# Fitting a nanobody to the strand and helix of an SCP2 domain

A binder at this site on an SCP2 domain-containing protein from an Acidobacteriota bacterium faces mixed chemistry. A strand with available backbone groups runs beside a helix, hydrophobic side chains lie between them, and arginines and acidic residues ring the patch. Covering such a surface displaces water, so the polar groups that become buried need new partners.

Target sequence: MNPTAANVQGNADLAFPSFSKRAARRMIQRAFVLAGRDRNVRQHTRSARIATLWVLEDWEFDWTVILDRGRVSIERRPVKRPDLTLTWPSAAGFFRLIEAGGDAEAEIKREGDPAAWAKARPLLHAFCTCLRQVLADPVDENGVSLV

Starting nanobody: QVQLVESGGGLVQAGGSLRLSCAASGRTSSILNMGWFRQAQGKEREFVATIIWSIGFTYYTNSVKGRFTISRDDATNTVYLQMNSLKPEDTAIYYCAASERILAFPDPDEGDFDYWGQGTQVTVSS

Here is the predicted structure of the unmutated complex.
């Protein structure tokens, strides 16, 4: 029995993620853009305008994502009072869930309007799917590496 | 605090090509989307193309798809519009625009953009 060697092999993602925070930011932004094309996102947000804040807490990453009648945009400036804040305490845990095909929803801390969550939930699912795809092939529209 | 300067407009025969350039200066780090609008005489200004600066994603209005290509040069903060197979209905003043937002949807309108150039005339003769 070699539990130490197996533990080291099983913890190969101790250096995870294997990409820089700058590359991660670019991949997350791409995933949001791709998720904005999702039919369920467009349908569920057609009648609403919702300001959401998405946070990777330990990395101090945040994105202000506006859902406006089926349209997704990312604001440069954070809003003071978002309708919904979605926080993951660990970026490594977040990416591990995404790569394993998991539902990042289970690791989320949600704050704000339950009605806003109902509208934003399709965006989270689309985003997770898109980010998984981006992580598997991290290139932009022209095939240029994001990493 | 961001200035946009277009160039490359002119007169061209139908079927011809032109390349427009738009150089951004000032606080260019705040720019997250750049794009082109056009306004034909007597009509409202309409969206043509946009590019999301950081990742190179593009959107086009339907009437220009396959004929126009928007691109960027990160080193010079310049966006280009390559216009091929030009038609008389492409005749317009072309305006460069920039936004401090990432616009993750097709067909943005004027209100989604924060900065505007002065425009460059494109005239396509039949």
């Amino acid at each position: 029995m070699n539990p130490t060697a197996a533990n080291v092999q099983g913890n190969a993602d101790l250096a995870f993620p294997s990409f820089s925070k700058r590359a991660a930011r670019r991949m997350i932004q791409r995933a949001f853009v791709l998720a904005g094309r999702d039919r369920n996102v467009r349908q569920h947000t057609r009648s609403a305008r919702i300001a959401t804040l998405w946070v990777l807490e330990d990395w101090e990453f945040d994105w202000t994502v506006i859902l406006d009648r089926g349209r997704v945009s990312i604001e440069r400036r954070p809003v003071k009072r978002p309708d919904l804040t979605l926080t993951w305490p660990s970026a490594a845990g977040f990416f591990r869930l995404i790569e394993a095909g998991g539902d990042a929803e289970a690791e989320i801390k949600r704050e704000g309007d339950p009605a806003a969550w109902a509208k934003a939930r399709p965006l989270l699912h689309a985003f997770c799917t898109c980010l998984r795809q981006v992580l598997a092939d991290p290139v932009d529209e022209n095939g240029v590496s994001l990493v | 605090q961001v200035q946009l300067v277009e160039s490359g407009g002119g007169l061209v025969q139908a079927g011809g090509s032109l390349r427009l350039s738009c150089a951004a200066s000032g606080r260019t780090s705040s720019i997250l989307n750049m794009g082109w609008f056009r306004q034909a005489q007597g009509k409202e200004r309409e969206f043509v193309a946009t590019i999301i600066w950081s990742i190179g994603f593009t959107y086009y209005t339907n009437s220009v798809k396959g004929r126009f290509t928007i691109s960027r040069d990160d080193a010079t903060n310049t966006v280009y519009l390559q216009m091929n197979s030009l038609k008389p209905e492409d005749t317009a003043i072309y305006y460069c625009a920039a936004s401090e937002r990432i616009l993750a949807f097709p067909d943005p309108d004027e209100g989604d953009f924060d900065y505007w150039g002065q425009g460059t005339q494109v005239t396509v003769s039949s």

Numbering is sequential along each chain and follows no antibody scheme. All structures and effects on binding here are a prediction model's estimates, not measurements.

At the start, the nanobody's CDR3 pairs with the strand through backbone hydrogen bonds, I102 to target I74 and A104 to target V72. CDR2 covers the helix around target V33 and reaches target E141, while CDR1 rests against target R76. This design is the first running best.

## CDR3 along the strand

The first variant, F105M, is predicted to destabilize the complex severely. Binder F105 lies against target R71 and V72, and with methionine there the nanobody cannot be placed reliably. A flat aromatic ring may cover these side chains better than a flexible chain can.

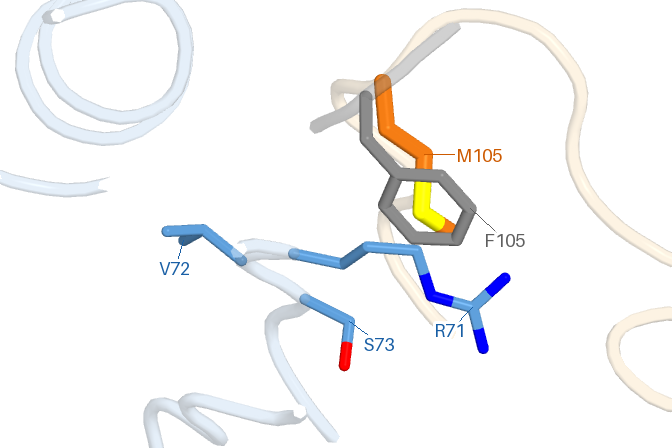
F105M is overlaid on the earlier pose near target R71, V72 and S73, with the old side chain gray, the new one orange and the target's residues blue. In every panel, a dashed line is a polar contact in that particular model; the text follows the consensus of the predictions, so the two can differ.

Combining S54Y, F105E and D112Y is expected to hurt binding. Binder E105 forms a salt bridge with target R42, and binder Y112 hydrogen-bonds to target D68 and leans on R71. However, position 105 loses its packing against target V72, and position 54 its hydrogen bond to target Q29. These losses may outweigh the gains, though no single substitution can be blamed.

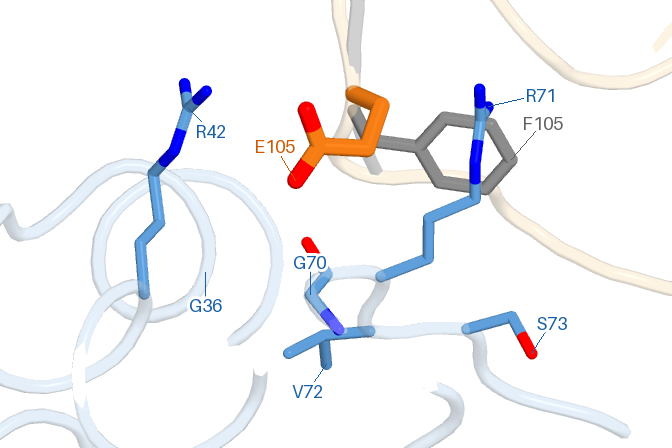
F105E is shown with target R42, R71 and V72.

L103M with D112Y is predicted to stabilize the complex, and both enter the running best. Position 103 only grazes target V72 and S73, before and after, while position 112 adds a faint contact with target D68 to one with R71. Binder T58 even loses its hydrogen bonds to target E141, so the contacts do not explain the gain.

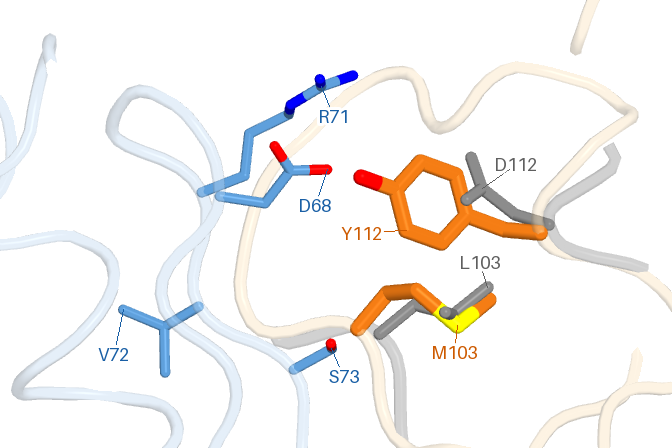
L103M and D112Y appear beside target D68, R71, V72 and S73.

Next, M103T with A104G is expected to hurt greatly, leaving no dependable binding mode. Binder A104 sits against target V33 and V72 while pairing with the strand. Glycine removes its methyl group and loosens the backbone, a plausible cause, although the threonine may contribute.

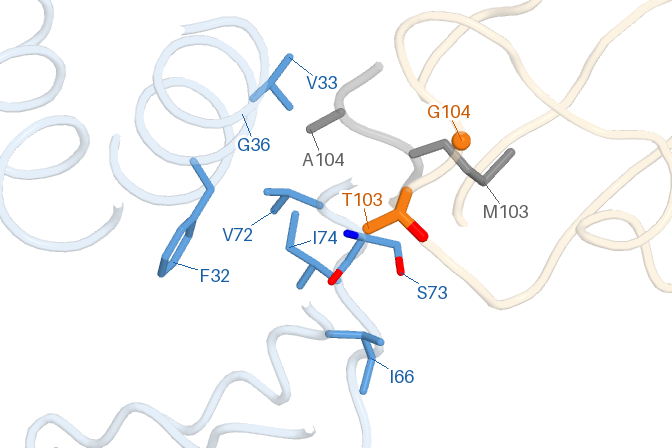
M103T and A104G are overlaid on the earlier pose near target V33, V72 and S73.

## CDR2 and the polar rim

Y59F is predicted to destabilize the complex sharply. Binder Y59 only brushes target V33 and R37, yet removing its hydroxyl leaves the nanobody's placement uncertain. A polar group may be preferred beside the arginine, but such light contacts hardly account for the size of the effect.

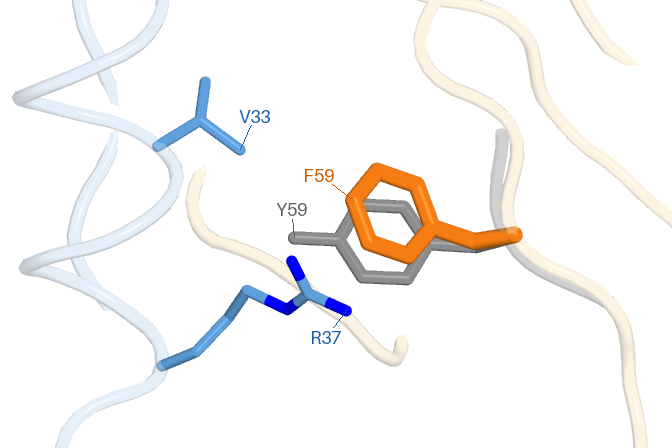
Y59F is overlaid on the earlier pose beside target V33 and R37.

Pairing Y59K with F105L is also expected to hurt badly, and no convincing complex emerges. Lysine would bring a positive charge near target R37, and leucine removes the ring from target R71 and V72. Either could be responsible.

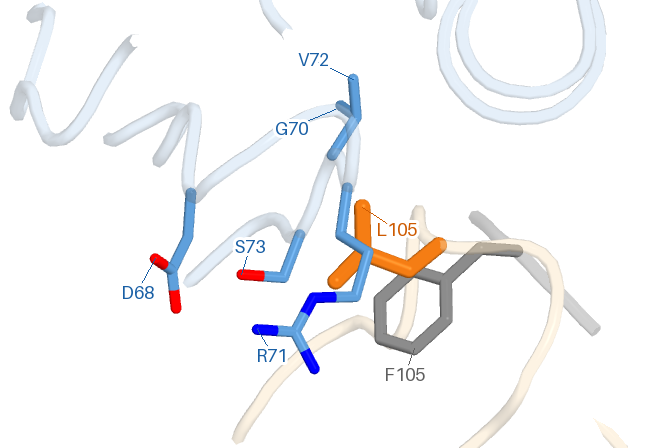
F105L is set on the earlier pose near target R71 and V72.

For T58E with Y112N, the prediction is strong destabilization, with no settled orientation. In the running best, binder T58 has no steady contact and Y112 merely skims target D68 and R71. Glutamate might repel the nearby target E141, but the pair does not isolate that effect.

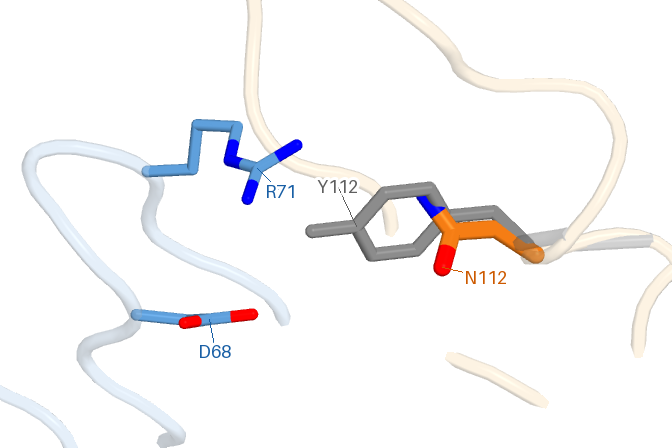
Y112N is set on the earlier pose beside target D68 and R71.

G56A together with P106E is expected to help, and both are carried forward. Binder A56 keeps the glycine's glancing contacts with target D140, E141 and N142. Binder E106 just reaches target R37, where proline had no steady partner. Charge attraction or a less flexible CDR2 could underlie the gain.

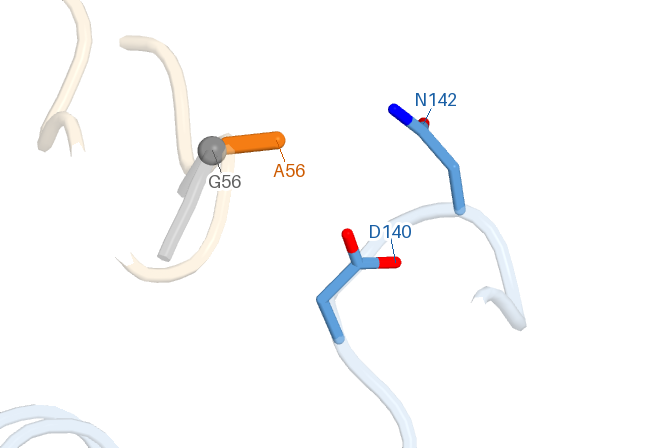
G56A is shown next to target D140 and N142.

## The hydrophobic center and its flanking loops

The variant carrying F57K and R101W is predicted to destabilize the complex greatly and has no reliable placement. Binder F57 had rested against target R37 and E141, and binder R101 against target E75. Lysine trades a broad ring for a positive charge beside an arginine, while tryptophan removes a positive charge beside a glutamate, so both may be costly.

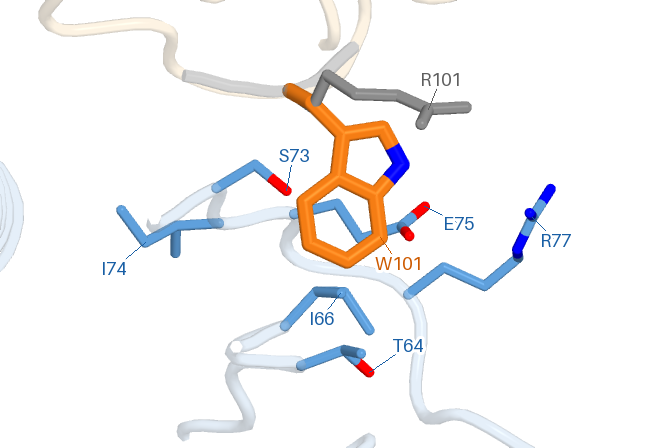
R101W is overlaid on the earlier pose near target S73, I74, E75 and R77.

S29G with F105L is expected to hurt severely, leaving the binding mode unresolved. Binder S29 had a backbone hydrogen bond with target R76, which a more flexible loop might disturb, and the ring against target R71 and V72 is gone again. Every variant that replaces F105 fares worse, although only F105M tests that position alone.

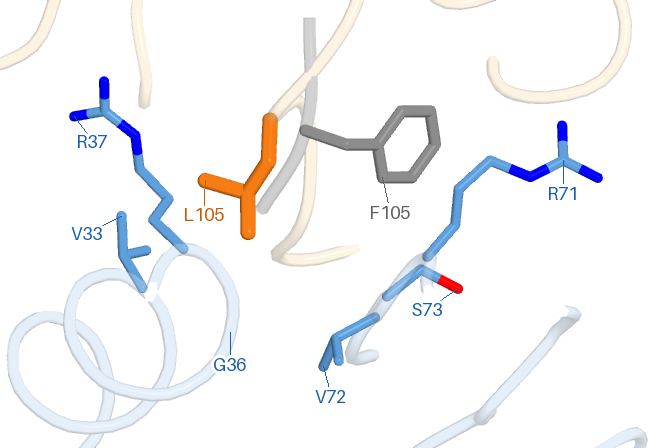
F105L is overlaid on the earlier pose among target V33, R37, R71 and V72.

A large destabilization is predicted for A104P, which yields no trustworthy arrangement. Proline has no amide hydrogen to donate and restricts the backbone, so it probably disrupts the pairing of binder A104 with target V72. Its ring may also fit poorly against target V33.

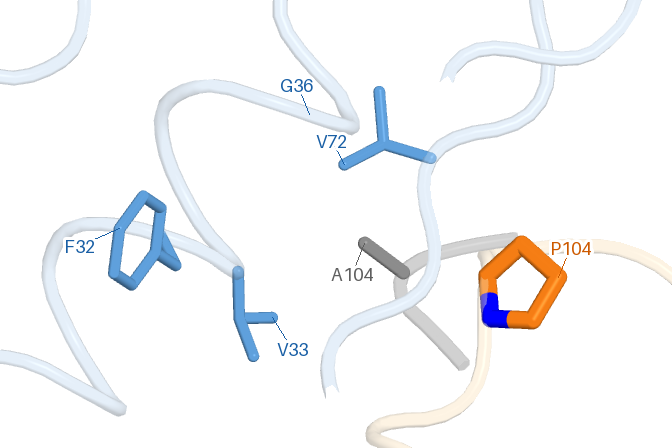
A104P is set on the earlier pose near target F32, V33, G36 and V72.

S99A is expected to help and joins the running best. Neither serine nor alanine here makes a steady target contact, but binder E106 now forms a salt bridge with target R37. The effect may be indirect, acting through the shape of CDR3.

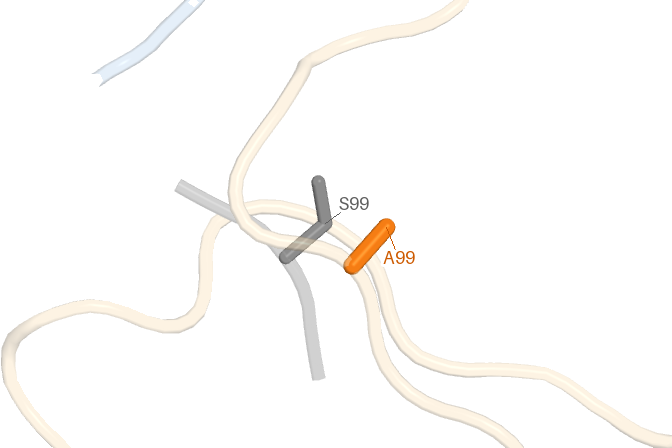
S99A is shown with no target residue close enough to draw.

The reversion M103L is predicted to destabilize the complex markedly. Binder M103 only grazes target V72, yet with leucine the nanobody has no clear position. The contacts do not explain this, and since the starting design docks with leucine, the preference probably depends on the other substitutions.

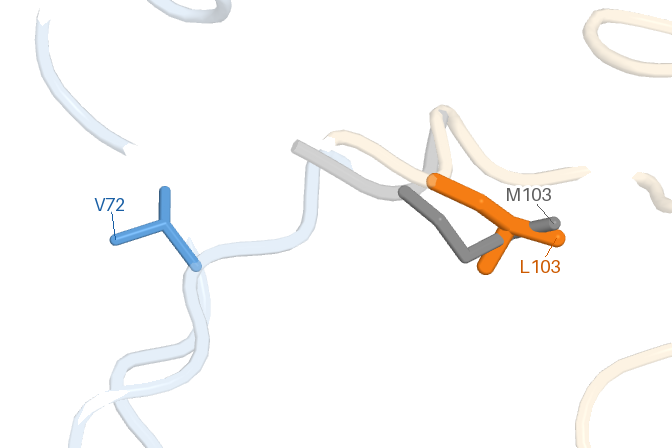
M103L is overlaid on the earlier pose beside target V72.

## The outer contacts of CDR1 and CDR2

T58R with Y115R is expected to leave binding essentially unchanged, so neither is kept. Binder position 58 swaps a backbone hydrogen bond with target E141, present again in the running best, for a hydrogen bond to target N142. This looks like an even trade, and position 115 has no steady contact either way.

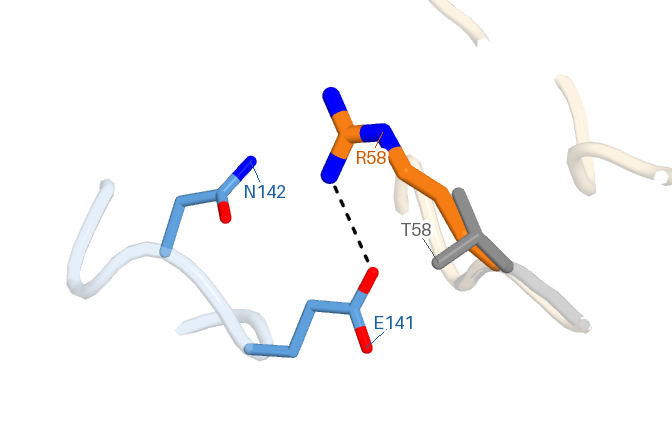
T58R is shown with target E141 and N142.

Together, S29D, S30T and Y59D are predicted to stabilize the complex, and all are kept. Binder D59 forms a salt bridge with target R37, where tyrosine had packed. Binder T30 sits more firmly against target R76 than serine did, while position 29 loses its hydrogen bond to that arginine. Binder E100 also gains packing there, though binder R27 brings a like charge close. The salt bridge is an appealing explanation, but the three substitutions are not separated.

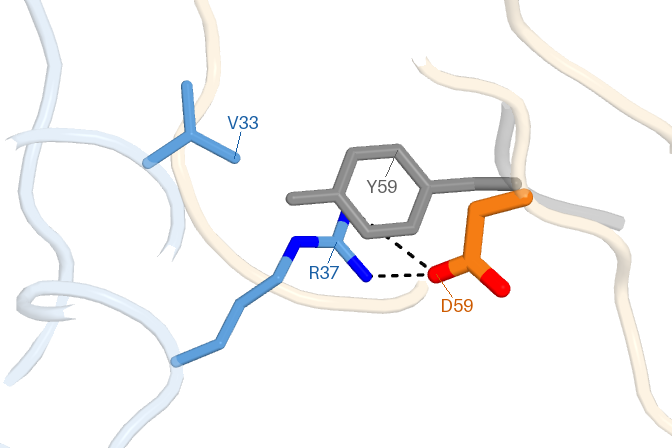
Y59D is shown with target V33 and R37.

## The whole interface

This last variant is the overall best and is predicted to form a far more stable complex than the start, with a confidently modelled interface. It carries S29D, S30T, G56A, Y59D, S99A, L103M, P106E and D112Y.

Final sequence: QVQLVESGGGLVQAGGSLRLSCAASGRTDTILNMGWFRQAQGKEREFVATIIWSIAFTDYTNSVKGRFTISRDDATNTVYLQMNSLKPEDTAIYYCAAAERIMAFEDPDEGYFDYWGQGTQVTVSS

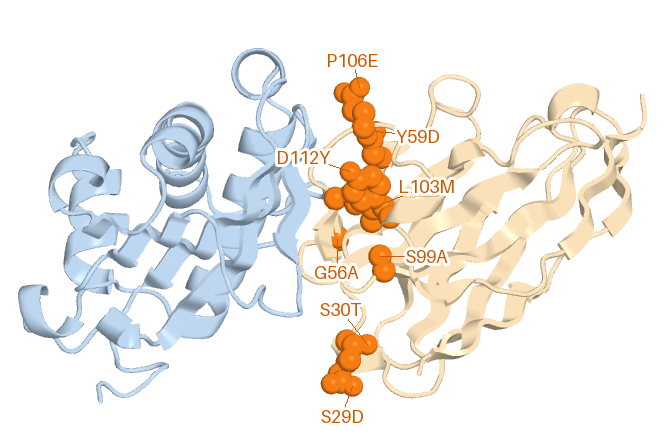
The final complex has the target in pale blue and the binder in pale orange, with side chains that differ from the start as orange spheres.

The predictions favor a CDR3 that pairs with the target's strand through a hydrophobic I102 and a small A104, with an aromatic F105 against target R71 and V72. In this setting they also prefer methionine at 103 and alanine at 99, despite little or no direct contact. Hydrophobic I52, I55 and F57 in CDR2 cover the helix, and binder S54 hydrogen-bonds to target Q29.

Around that center, the predictions favor complementary charges: binder D59 meets target R37, binder E100 meets target R76 and R77, binder D109 meets target R71, and binder R101 meets target E75. They argue against replacing the ring at 105, or putting proline at 104 or phenylalanine at 59. Glycine at 104, lysine at 57 or 59 and tryptophan at 101 also look unfavorable, though each appears only in combination.